Student: The target is Peptidase S1 domain-containing protein, with this sequence: MTVLRASAVTAAACAAVLATALPSSAINSYNATPAPERTEVGALIATWDNDGDPTTPDRVDWVCSGTMIDADTFLTAAHCTTDWPDNVKFYVSLDQDVQAGLDAAAKKYPGDPAAQASAVAVQGTAHSHPDYPGPSSDPHDISVIELPATQVKARWTFTPATLPTADQLGALGPQGLNSTDWFVAGYGTQEAQRGPGGQTHPGGGVRMKAPVTYNALNDAWVRLGMTAPQGNGGACYGDSGGPNFAVIGGRNVLAATTITGDGPCYATNVSYRLDTPGARAFLAPFVKLP
The starting binder, which serves as the first template, is: MNFDALDEDEVMKELAKMMKRLKRGMKRAKSEEQYKQFKRLYKLLKVYYKHLKKGFGVGNIYRFLADAKKALKRAEKALR

Modelled complex:
């Protein structure tokens, strides 16, 4: 009988734990966790000749994130693949830690950007949406990198992400969207949102994930909440082009790609929907759509 | 739509400040070689600045800033 009445102490302990989990000072920081299991998620690497002088080294940087959507197609954002110098080359890496790989490659292949990028990644061909940039109603901020499938398969094992069906997010409705679990993944979630340079992990380059919550849906966009008191993280620097997963029917559906958010990265992640007529029309030449 | 991806005031202000210093270095260069040093770094900062204005790209920005500050300091020292 006394064991059945220990509930009052247990309830008070649960309430105390919840109260300590809501310190007001944590709203500016995210906690992301490593995502070694998201092997379909990769980093976009760019090389370019900044000065046109063949005697000076080209640049080699990881710049965005993305997701494999079939054996040879990497999905990212058009703002990641446009407005580079004309000599830009793109590479995709599915490594967990791309920054460590690039650092090692820079030592092994000094002055050789192609060898440095190839040490960690596979070269591909970018196909940016031809109408990017578009209006706010549909910015056309979508791009794919076509990759040589045999080279990708030789380096990595992955299952391509599940793309959404037409208007799958719209079909859930507001109640279905509010009850759906979401998470984001990318190589940029390590950077600080308010402080100088990601004081814990400046520069990023490691695949991470964080939970986010549904906020709003419009014709081209989904908005996701990044509020830390709910245990959320969120997308920030270098996460552009990366996946926003919605858990639907027990599966991780690649529902949107990260574009940007509010300036401080505190409140809202803004992502390009993949279930829309516009996105599906762009993707159809490259991949079989469900 | 205005997408602010970074603590834009601090990073964008730092880039703009360095770009102004680089323009000044180009005007003060005593040789074609010194002029080219300043111009190359200016063009590189401009690429990063342009992409930061567009969204959450340029994932290694803090590492880039550290390297760029070092290169700028070296180039300015050579003018003295």
């Amino acid at each position: 009988m006394t064991v059945l009445r220990a509930s009052a102490v247990t309830a008070a302990a649960c309430a105390a734990v919840l109260a300590t989990a809501l310190p007001s000072s944590a709203i500016n920081s995210y906690n992301a966790t490593p995502a070694p299991e998201r092997t379909e998620v990769g980093a976009l690497i760019a090389t370019w000749d900044n000065d046109g002088d063949p005697t000076t080294p080209d640049r080699v940087d990881w710049v965005c994130s993305g997701t494999m959507i079939d054996a040879d197609t990497f999905l990212t954002a058009a703002h990641c693949t446009t407005d580079w110098p004309d000599n830009v080359k793109f590479y995709v890496s599915l490594d967990q830690d791309v920054q460590a790989g690039l650092d090692a490659a820079a030592k092994k292949y000094p002055g050789d950007p192609a060898a440095q990028a190839s040490a960690v990644a596979v070269q591909g061909t970018a196909h940016s949406h031809p109408d990017y940039p578009g209006p706010s109603s549909d910015p056309h901020d979508i791009s794919v990198i076509e990759l040589p499938a045999t080279q990708v398969k030789a380096r990595w094992t992955f299952t391509p992400a599940t793309l959404p069906t037409a208007d799958q997010l719209g079909a859930l409705g507001p109640q279905g969207l509010n009850s759906t679990d979401w998470f984001v993944a990318g190589y940029g979630t390590q950077e600080a949102q308010r402080g100088p340079g990601g004081q814990t992990h400046p520069g990023g380059g490691v695949r991470m994930k964080a939970p986010v919550t549904y906020n709003a849906l419009n014709d081209a966009w989904v908005r996701l909440g990044m509020t830390a008191p709910q245990g959320n993280g969120g997308a920030c620097y270098g996460d552009s082009g990366g996946p926003n997963f919605a858990v639907i029917g027990g599966r991780n559906v690649l529902a949107a790609t990260t574009i940007t958010g509010d300036g401080p990265c505190y409140a809202t992640n803004v992502s390009y929907r993949l279930d829309t007529p516009g996105a599906r029309a762009f993707l159809a030449p490259f991949v079989k759509l469900p | 739509m205005n997408f602010d991806a970074l603590d834009e005031d601090e990073v964008m202000k730092e880039l703009a400040k360095m770009m102004k210093r680089l323009k000044r270095g180009m005007k003060r260069a005593k040789s074609e070689e010194q002029y080219k040093q300043f111009k190359r770094l200016y063009k590189l900062l401009k690429v990063y600045y342009k992409h930061l204005k567009k969204g959450f790209g340029v994932g290694n920005i803090y590492r880039f800033l550290a390297d760029a500050k070092k290169a700028l300091k070296r180039a300015e020292k050579a003018l003295r």
Nothing here has been measured in a laboratory; every structure and every outcome is a computed prediction.
The first mutant carries leucine in place of Asp7 and glycine in place of Phe56, both in binder loops. How does it compare with the template?

Tutor: It ranks about level, so the template stays. Asp7 only grazes the target's Gly263, and Leu7 has no steady contact. Phe56 loses far more: it packs among target residues including Cys236, Tyr237, Thr260 and Cys265, whereas Gly56 makes only light contacts around Tyr237 and Ser240. The binder also shifts in its pose, and the backbones of Lys54 and Gly55 gain hydrogen bonds to the target's His79 and Ser240. Those may partly compensate, but the contacts don't fully explain why so large a loss goes unpunished.

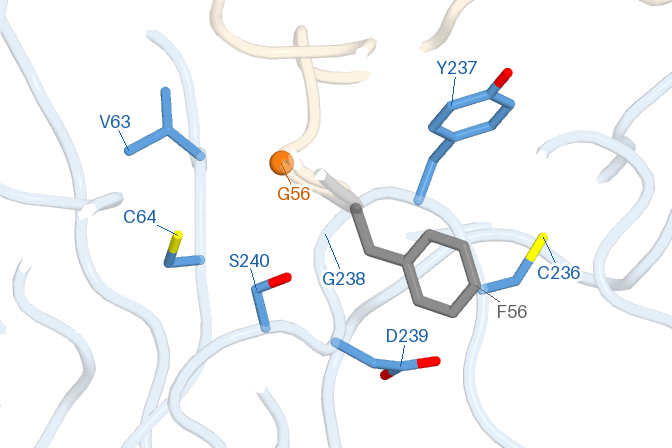
Glycine in place of Phe56, with the old side chain gray, the new residue orange and target residues such as Tyr237, Gly238 and Ser240 blue. Only one of the repeated predictions is pictured each time, with dashes for its possible hydrogen bonds; the text goes by what most predictions agree on, which may be fewer bonds.

Student: Next, leucine replaces Asp4 in the N-terminal loop, and threonine replaces Lys43 on helix 2. Does either matter?

Tutor: Together they leave the predicted ranking essentially unchanged, and the template is kept. Position 4 has no steady target contact with either residue. Lys43 hydrogen-bonds to the backbone of the target's Asn50; the shorter Thr43 merely brushes it. Elsewhere, binder Glu10 gains a salt bridge with the target's Arg194, while Met1 loses its packing on Trp221. A plausible inference is that these small gains and losses roughly cancel.

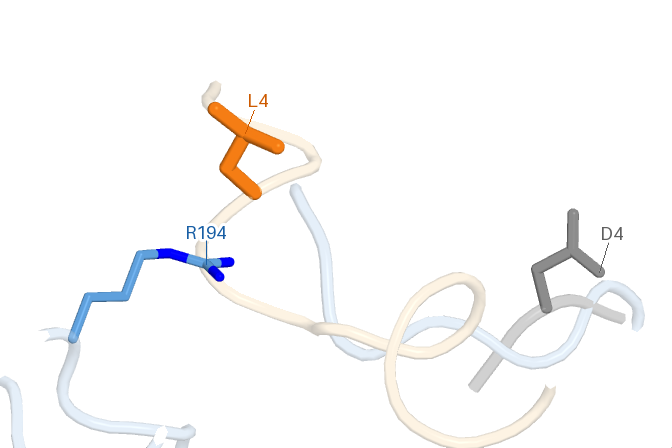
Leucine in place of Asp4, with the old binder laid onto the new pose and the target's Arg194 shown.

Student: Now glutamate in place of Gln34 on helix 2, and aspartate in place of Tyr62 on helix 3. Isn't it risky to give up an aromatic ring?

Tutor: Not according to the model: this mutant ranks better and becomes the new template. Tyr62 packs on the target's Tyr237. Asp62 instead sits against Thr200 and His201, and its side chain hydrogen-bonds to the backbone of His201. Position 34 touches nothing steadily before or after, so the visible change is at 62, though the two substitutions are never separated. The likely reason is that a small, polar side chain suits this hydrogen-bonding spot.

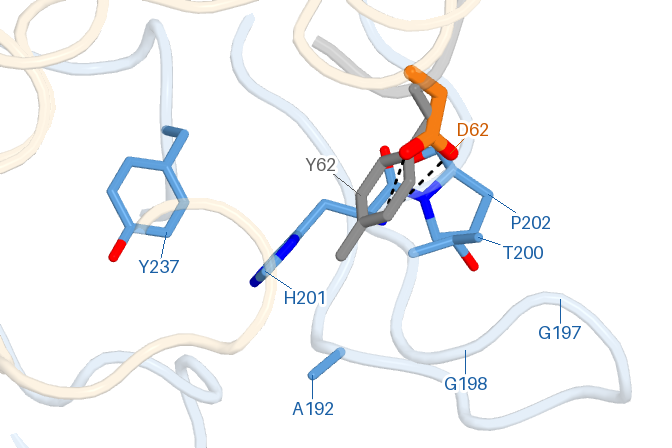
Aspartate in place of Tyr62, near the target's Thr200, His201 and Tyr237.

Student: On that template, arginine replaces Lys54 in the loop after helix 2, and asparagine replaces Asp67 on helix 3. What happens?

Tutor: No real change is predicted, so the template remains. Lys54 packs on the target's His79 and forms a salt bridge with Asp83. Arg54 keeps both and adds packing and a hydrogen bond to Tyr132. At 67, either residue only skims the target's Arg59. Since lysine and arginine share a positive charge, the main attraction to Asp83 is probably already in place.

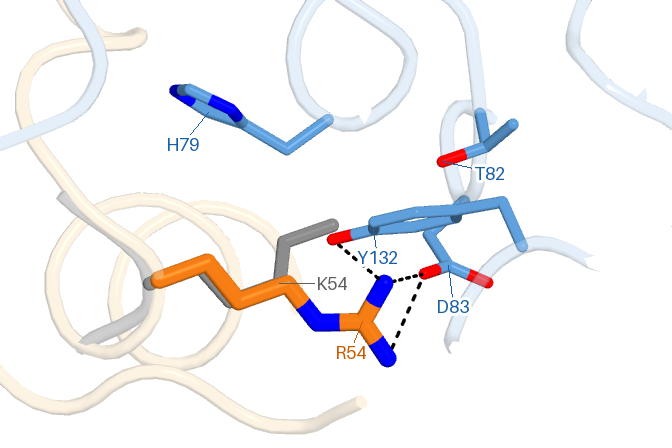
Arginine in place of Lys54, facing the target's His79, Asp83 and Tyr132.

Student: What about arginine in place of Asp9 on helix 1, with valine in place of Leu52 on helix 2?

Tutor: The mutant is neither a better nor a poorer predicted binder, and it isn't carried forward. Asp9 lightly touches the target's Tyr237, and Arg9 finds no steady partner. Leu52 packs on that same tyrosine, which the smaller Val52 barely reaches. Binder Val58 gains a backbone pairing with the target's Gly238, which perhaps offsets the thinner packing.

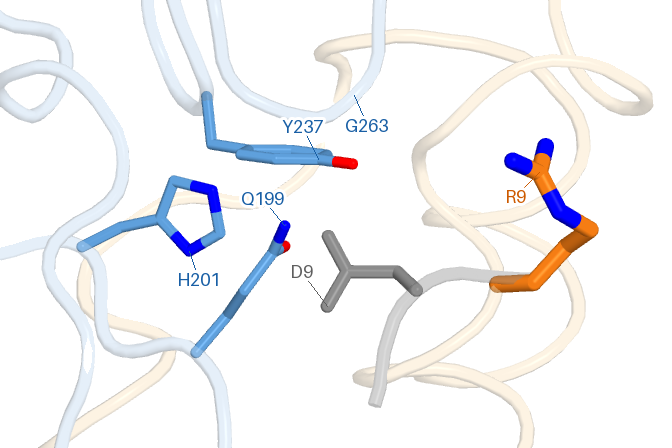
Arginine in place of Asp9, with the target's Gln199, His201, Tyr237 and Gly263 nearby.

Student: Two helix 2 positions change next: phenylalanine in place of Tyr48 and lysine in place of His51.

Tutor: Here the modelled interface improves, and the mutant becomes the template. Tyr48 packs on the target's Trp48 and hydrogen-bonds to Arg59; Phe48 has no steady contact, so that side looks like a loss. His51 hydrogen-bonds to the backbone of the target's His79 and Thr82 and packs on Trp84. Lys51 keeps all of this and also packs on Asp83, where its positive charge is probably welcome. Binder Arg40 also gains a hydrogen bond to the backbone of Gly52. The contacts favor position 51 as the source, but the pair was tested only together.

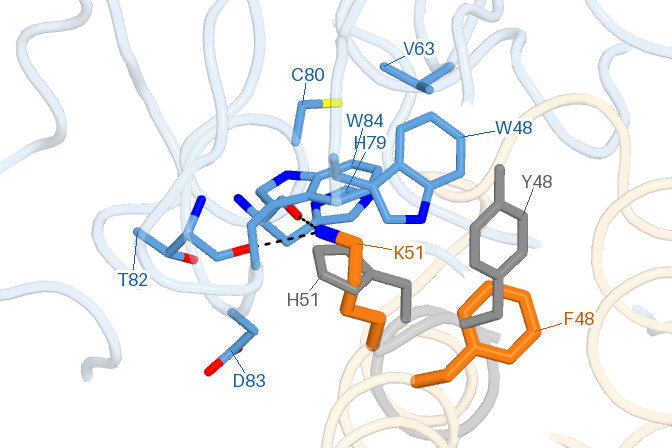
Lysine in place of His51 and phenylalanine in place of Tyr48, near the target's Trp48, His79, Asp83 and Trp84.

Student: Back to the loops: phenylalanine in place of Leu6, and tryptophan in place of Phe56. Does a larger ring help?

Tutor: Not measurably in this pairing; the two designs rank about the same, and the template stands. Trp56 keeps the contacts of Phe56, including its backbone hydrogen bonds to the target's Gly238, Ile259 and Ser240, and adds packing on Thr258 and Asn269. Leu6, however, packs on the target's Gly261, and Phe6 has no steady contact. That loss may cancel the extra reach of the larger ring.

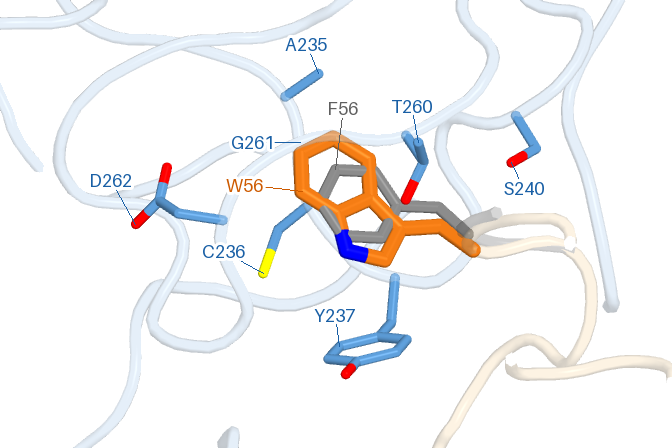
Tryptophan in place of Phe56, among the target's Cys236, Tyr237, Thr260 and Gly261.

Student: Suppose Leu6 is left alone, and tryptophan in place of Phe56 is paired with lysine in place of Arg74 on helix 3?

Tutor: The prediction is again a tie, with no change of template. Trp56 now adds the target's Met226 and Thr258 to its packing. Arg74 forms a salt bridge with the target's Asp51, and Lys74 forms one with Asp53 instead, so the charge pairing survives. Binder Asp9 loses a hydrogen bond to Tyr237. Nothing in the contacts clearly explains why the added packing brings no gain.

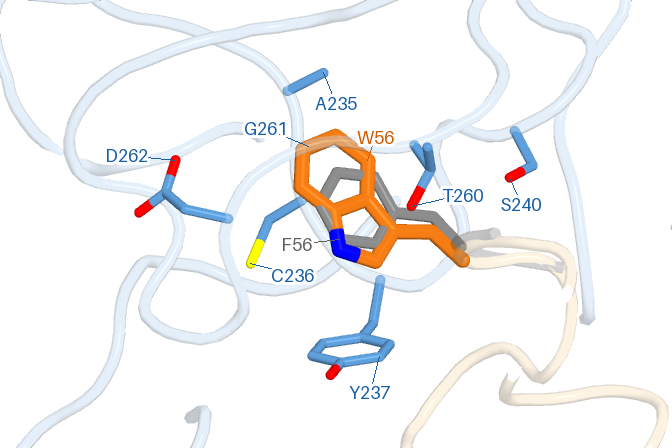
Tryptophan in place of Phe56, shown with the target's Ala235, Tyr237, Thr260 and Asp262.

Student: And the same tryptophan in place of Phe56, this time with methionine in place of Glu8 on helix 1?

Tutor: This mutant ranks better and becomes the template. Glu8 has no steady contact, and Met8 just grazes the target's Tyr237. Trp56 packs on Met226, Thr258 and the rest of the pocket, and its side chain hydrogen-bonds to the backbone of Asp262, something a phenylalanine ring cannot do. Its backbone now bonds to His79 and Ser240, giving up Gly238 and Ile259. Binder Val47 also packs on Trp84 and Pro85. As the same tryptophan brought no gain in two other pairings, it can't take the credit alone.

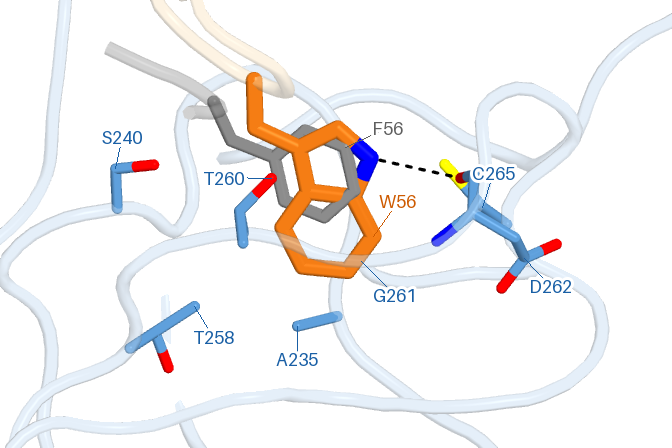
Tryptophan in place of Phe56, near the target's Thr258, Thr260, Asp262 and Cys265.

Student: Next come aspartate in place of Leu6 and histidine in place of Gly59, both in loops. What does the model make of them?

Tutor: The predicted loss is large, and the template is retained. Leu6 only brushes the target's Gly197, and Asp6 has no steady contact. Gly59 pairs backbone to backbone with the target's Val63. His59 gives that up, yet packs on Trp62, Val63 and Gly238, and its side chain bonds to the backbone of Val63 and Gly238. On contacts alone it looks richer, so they don't account for the drop. Perhaps a bulky side chain is poorly tolerated where glycine fits, but Asp6 may contribute too.

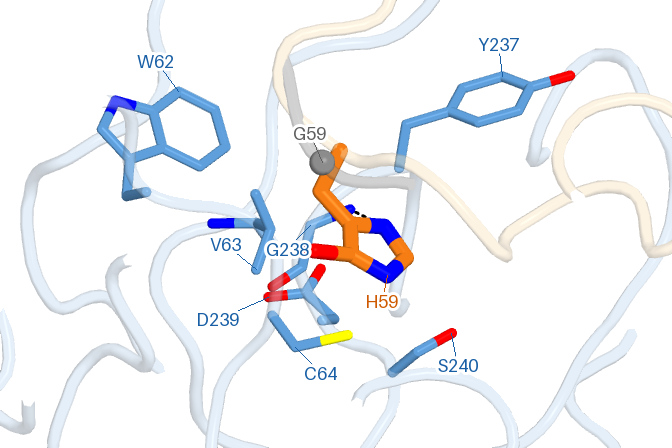
Histidine in place of Gly59, beside the target's Trp62, Val63, Gly238 and Ser240.

Student: Then a gentler pair: isoleucine in place of Leu44 on helix 2, and glutamate in place of Asp67 on helix 3.

Tutor: It comes out even with the template, which stays. Leu44 packs on the target's Asn50 and Asp51; Ile44 does likewise and reaches Gly52. Asp67 hydrogen-bonds to Asn50 and forms a salt bridge with Arg59, and Glu67 retains both. Binder Arg63 loses its salt bridge with Asp61. The near-tie makes sense if greasy character at 44 and negative charge at 67 are what count.

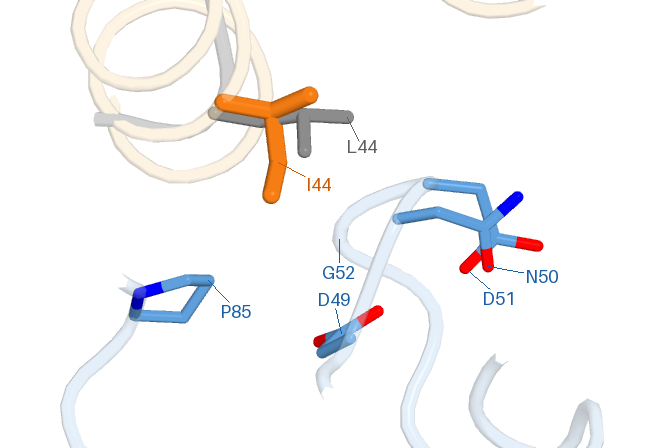
Isoleucine in place of Leu44, against the target's Asn50, Asp51 and Gly52.

Student: How does methionine in place of Leu44 fare, combined with tryptophan in place of Gly59?

Tutor: The modelled interface deteriorates, so the template is unchanged. Met44 keeps the packing on Asn50 and Asp51. Trp59 spreads over the target's Trp48, Asp61, Trp62, Val63 and Trp84, but the backbone pairing with Val63 disappears. Binder Lys51 also loses its hydrogen bond to the backbone of His79 and its packing on Asp83. The bulk at 59 probably costs more than its new packing returns, although Met44 isn't tested apart from it.

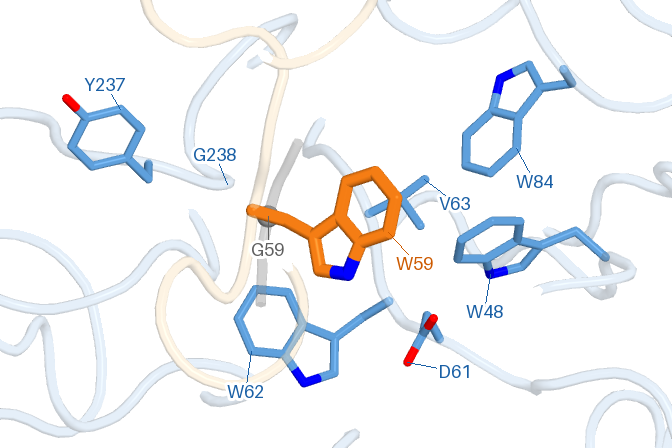
Tryptophan in place of Gly59, near the target's Trp48, Trp62, Val63 and Trp84.

Student: What if helix 2 takes lysine in place of Leu44 and arginine in place of Lys51?

Tutor: That mutant is a poorer predicted binder, and the template holds. Lys44 barely meets the target's Asp49, losing the packing Leu44 has on Asn50 and Asp51. Arg51 keeps its hydrogen bonds to the backbone of His79 and Thr82 and its packing on Trp84, but no longer packs on Asp83. Binder Val47 also comes away from Trp84. Swapping a greasy side chain for a charged one at 44 is a likely cause, though not an isolated one.

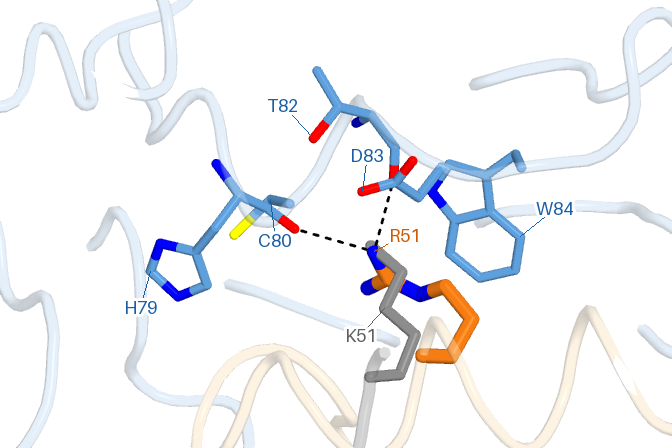
Arginine in place of Lys51, near the target's His79, Thr82, Asp83 and Trp84.

Student: And isoleucine in place of Leu44 with valine in place of Lys51?

Tutor: Affinity is expected to fall, and the template is kept. Ile44 again packs on Asn50, Asp51 and Gly52. Val51 still packs on the target's Trp84 but loses the hydrogen bonds to the backbone of His79 and Thr82, along with the packing on Asp83. Ile44 ranked level in its earlier pairing, so the loss more likely comes from valine, which has no polar group to replace those bonds.

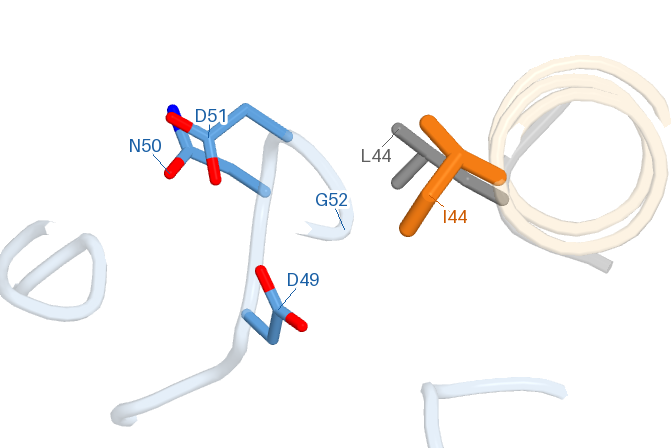
Isoleucine in place of Leu44, beside the target's Asp49, Asn50, Asp51 and Gly52.

Student: Which design ends up on top, then?

Tutor: The mutant with Met8 and Trp56, which also carries Glu34, Asp62, Phe48 and Lys51. It ranks far better than the starting design in the predictions. Its sequence is: MNFDALDMDEVMKELAKMMKRLKRGMKRAKSEEEYKQFKRLYKLLKVFYKKLKKGWGVGNIDRFLADAKKALKRAEKALR

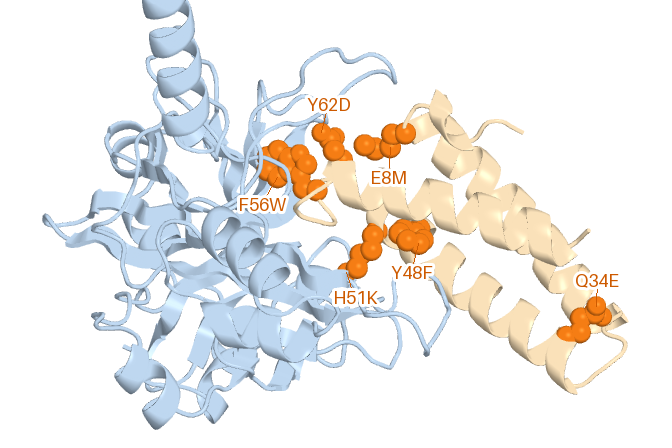
The whole final complex, with the target pale blue, the binder pale orange and the side chains that differ from the start as orange spheres.

Student: So what does this target want from a binder?

Tutor: The predictions favor a large aromatic at 56, in the pocket lined by the target's Cys236, Tyr237 and Thr260. Tryptophan is in the best design, but its benefit appears only alongside Met8, and even glycine once ranked level. At 51, they favor lysine, which reaches the backbone of His79 and Thr82 beside Asp83; valine loses those bonds, and arginine fell short in a mixed pair. Position 62 suits a small acidic residue that can bond to the backbone of His201. Position 54 wants a positive charge near His79, and 67 can keep an acid facing Arg59, although asparagine was tolerated earlier. At 44, leucine or isoleucine serves against Asn50 and Asp51, while lysine is best avoided. Above all, leave Gly59 alone: both bulky replacements came with losses, even as they added contacts. More contact does not always mean a better predicted binder.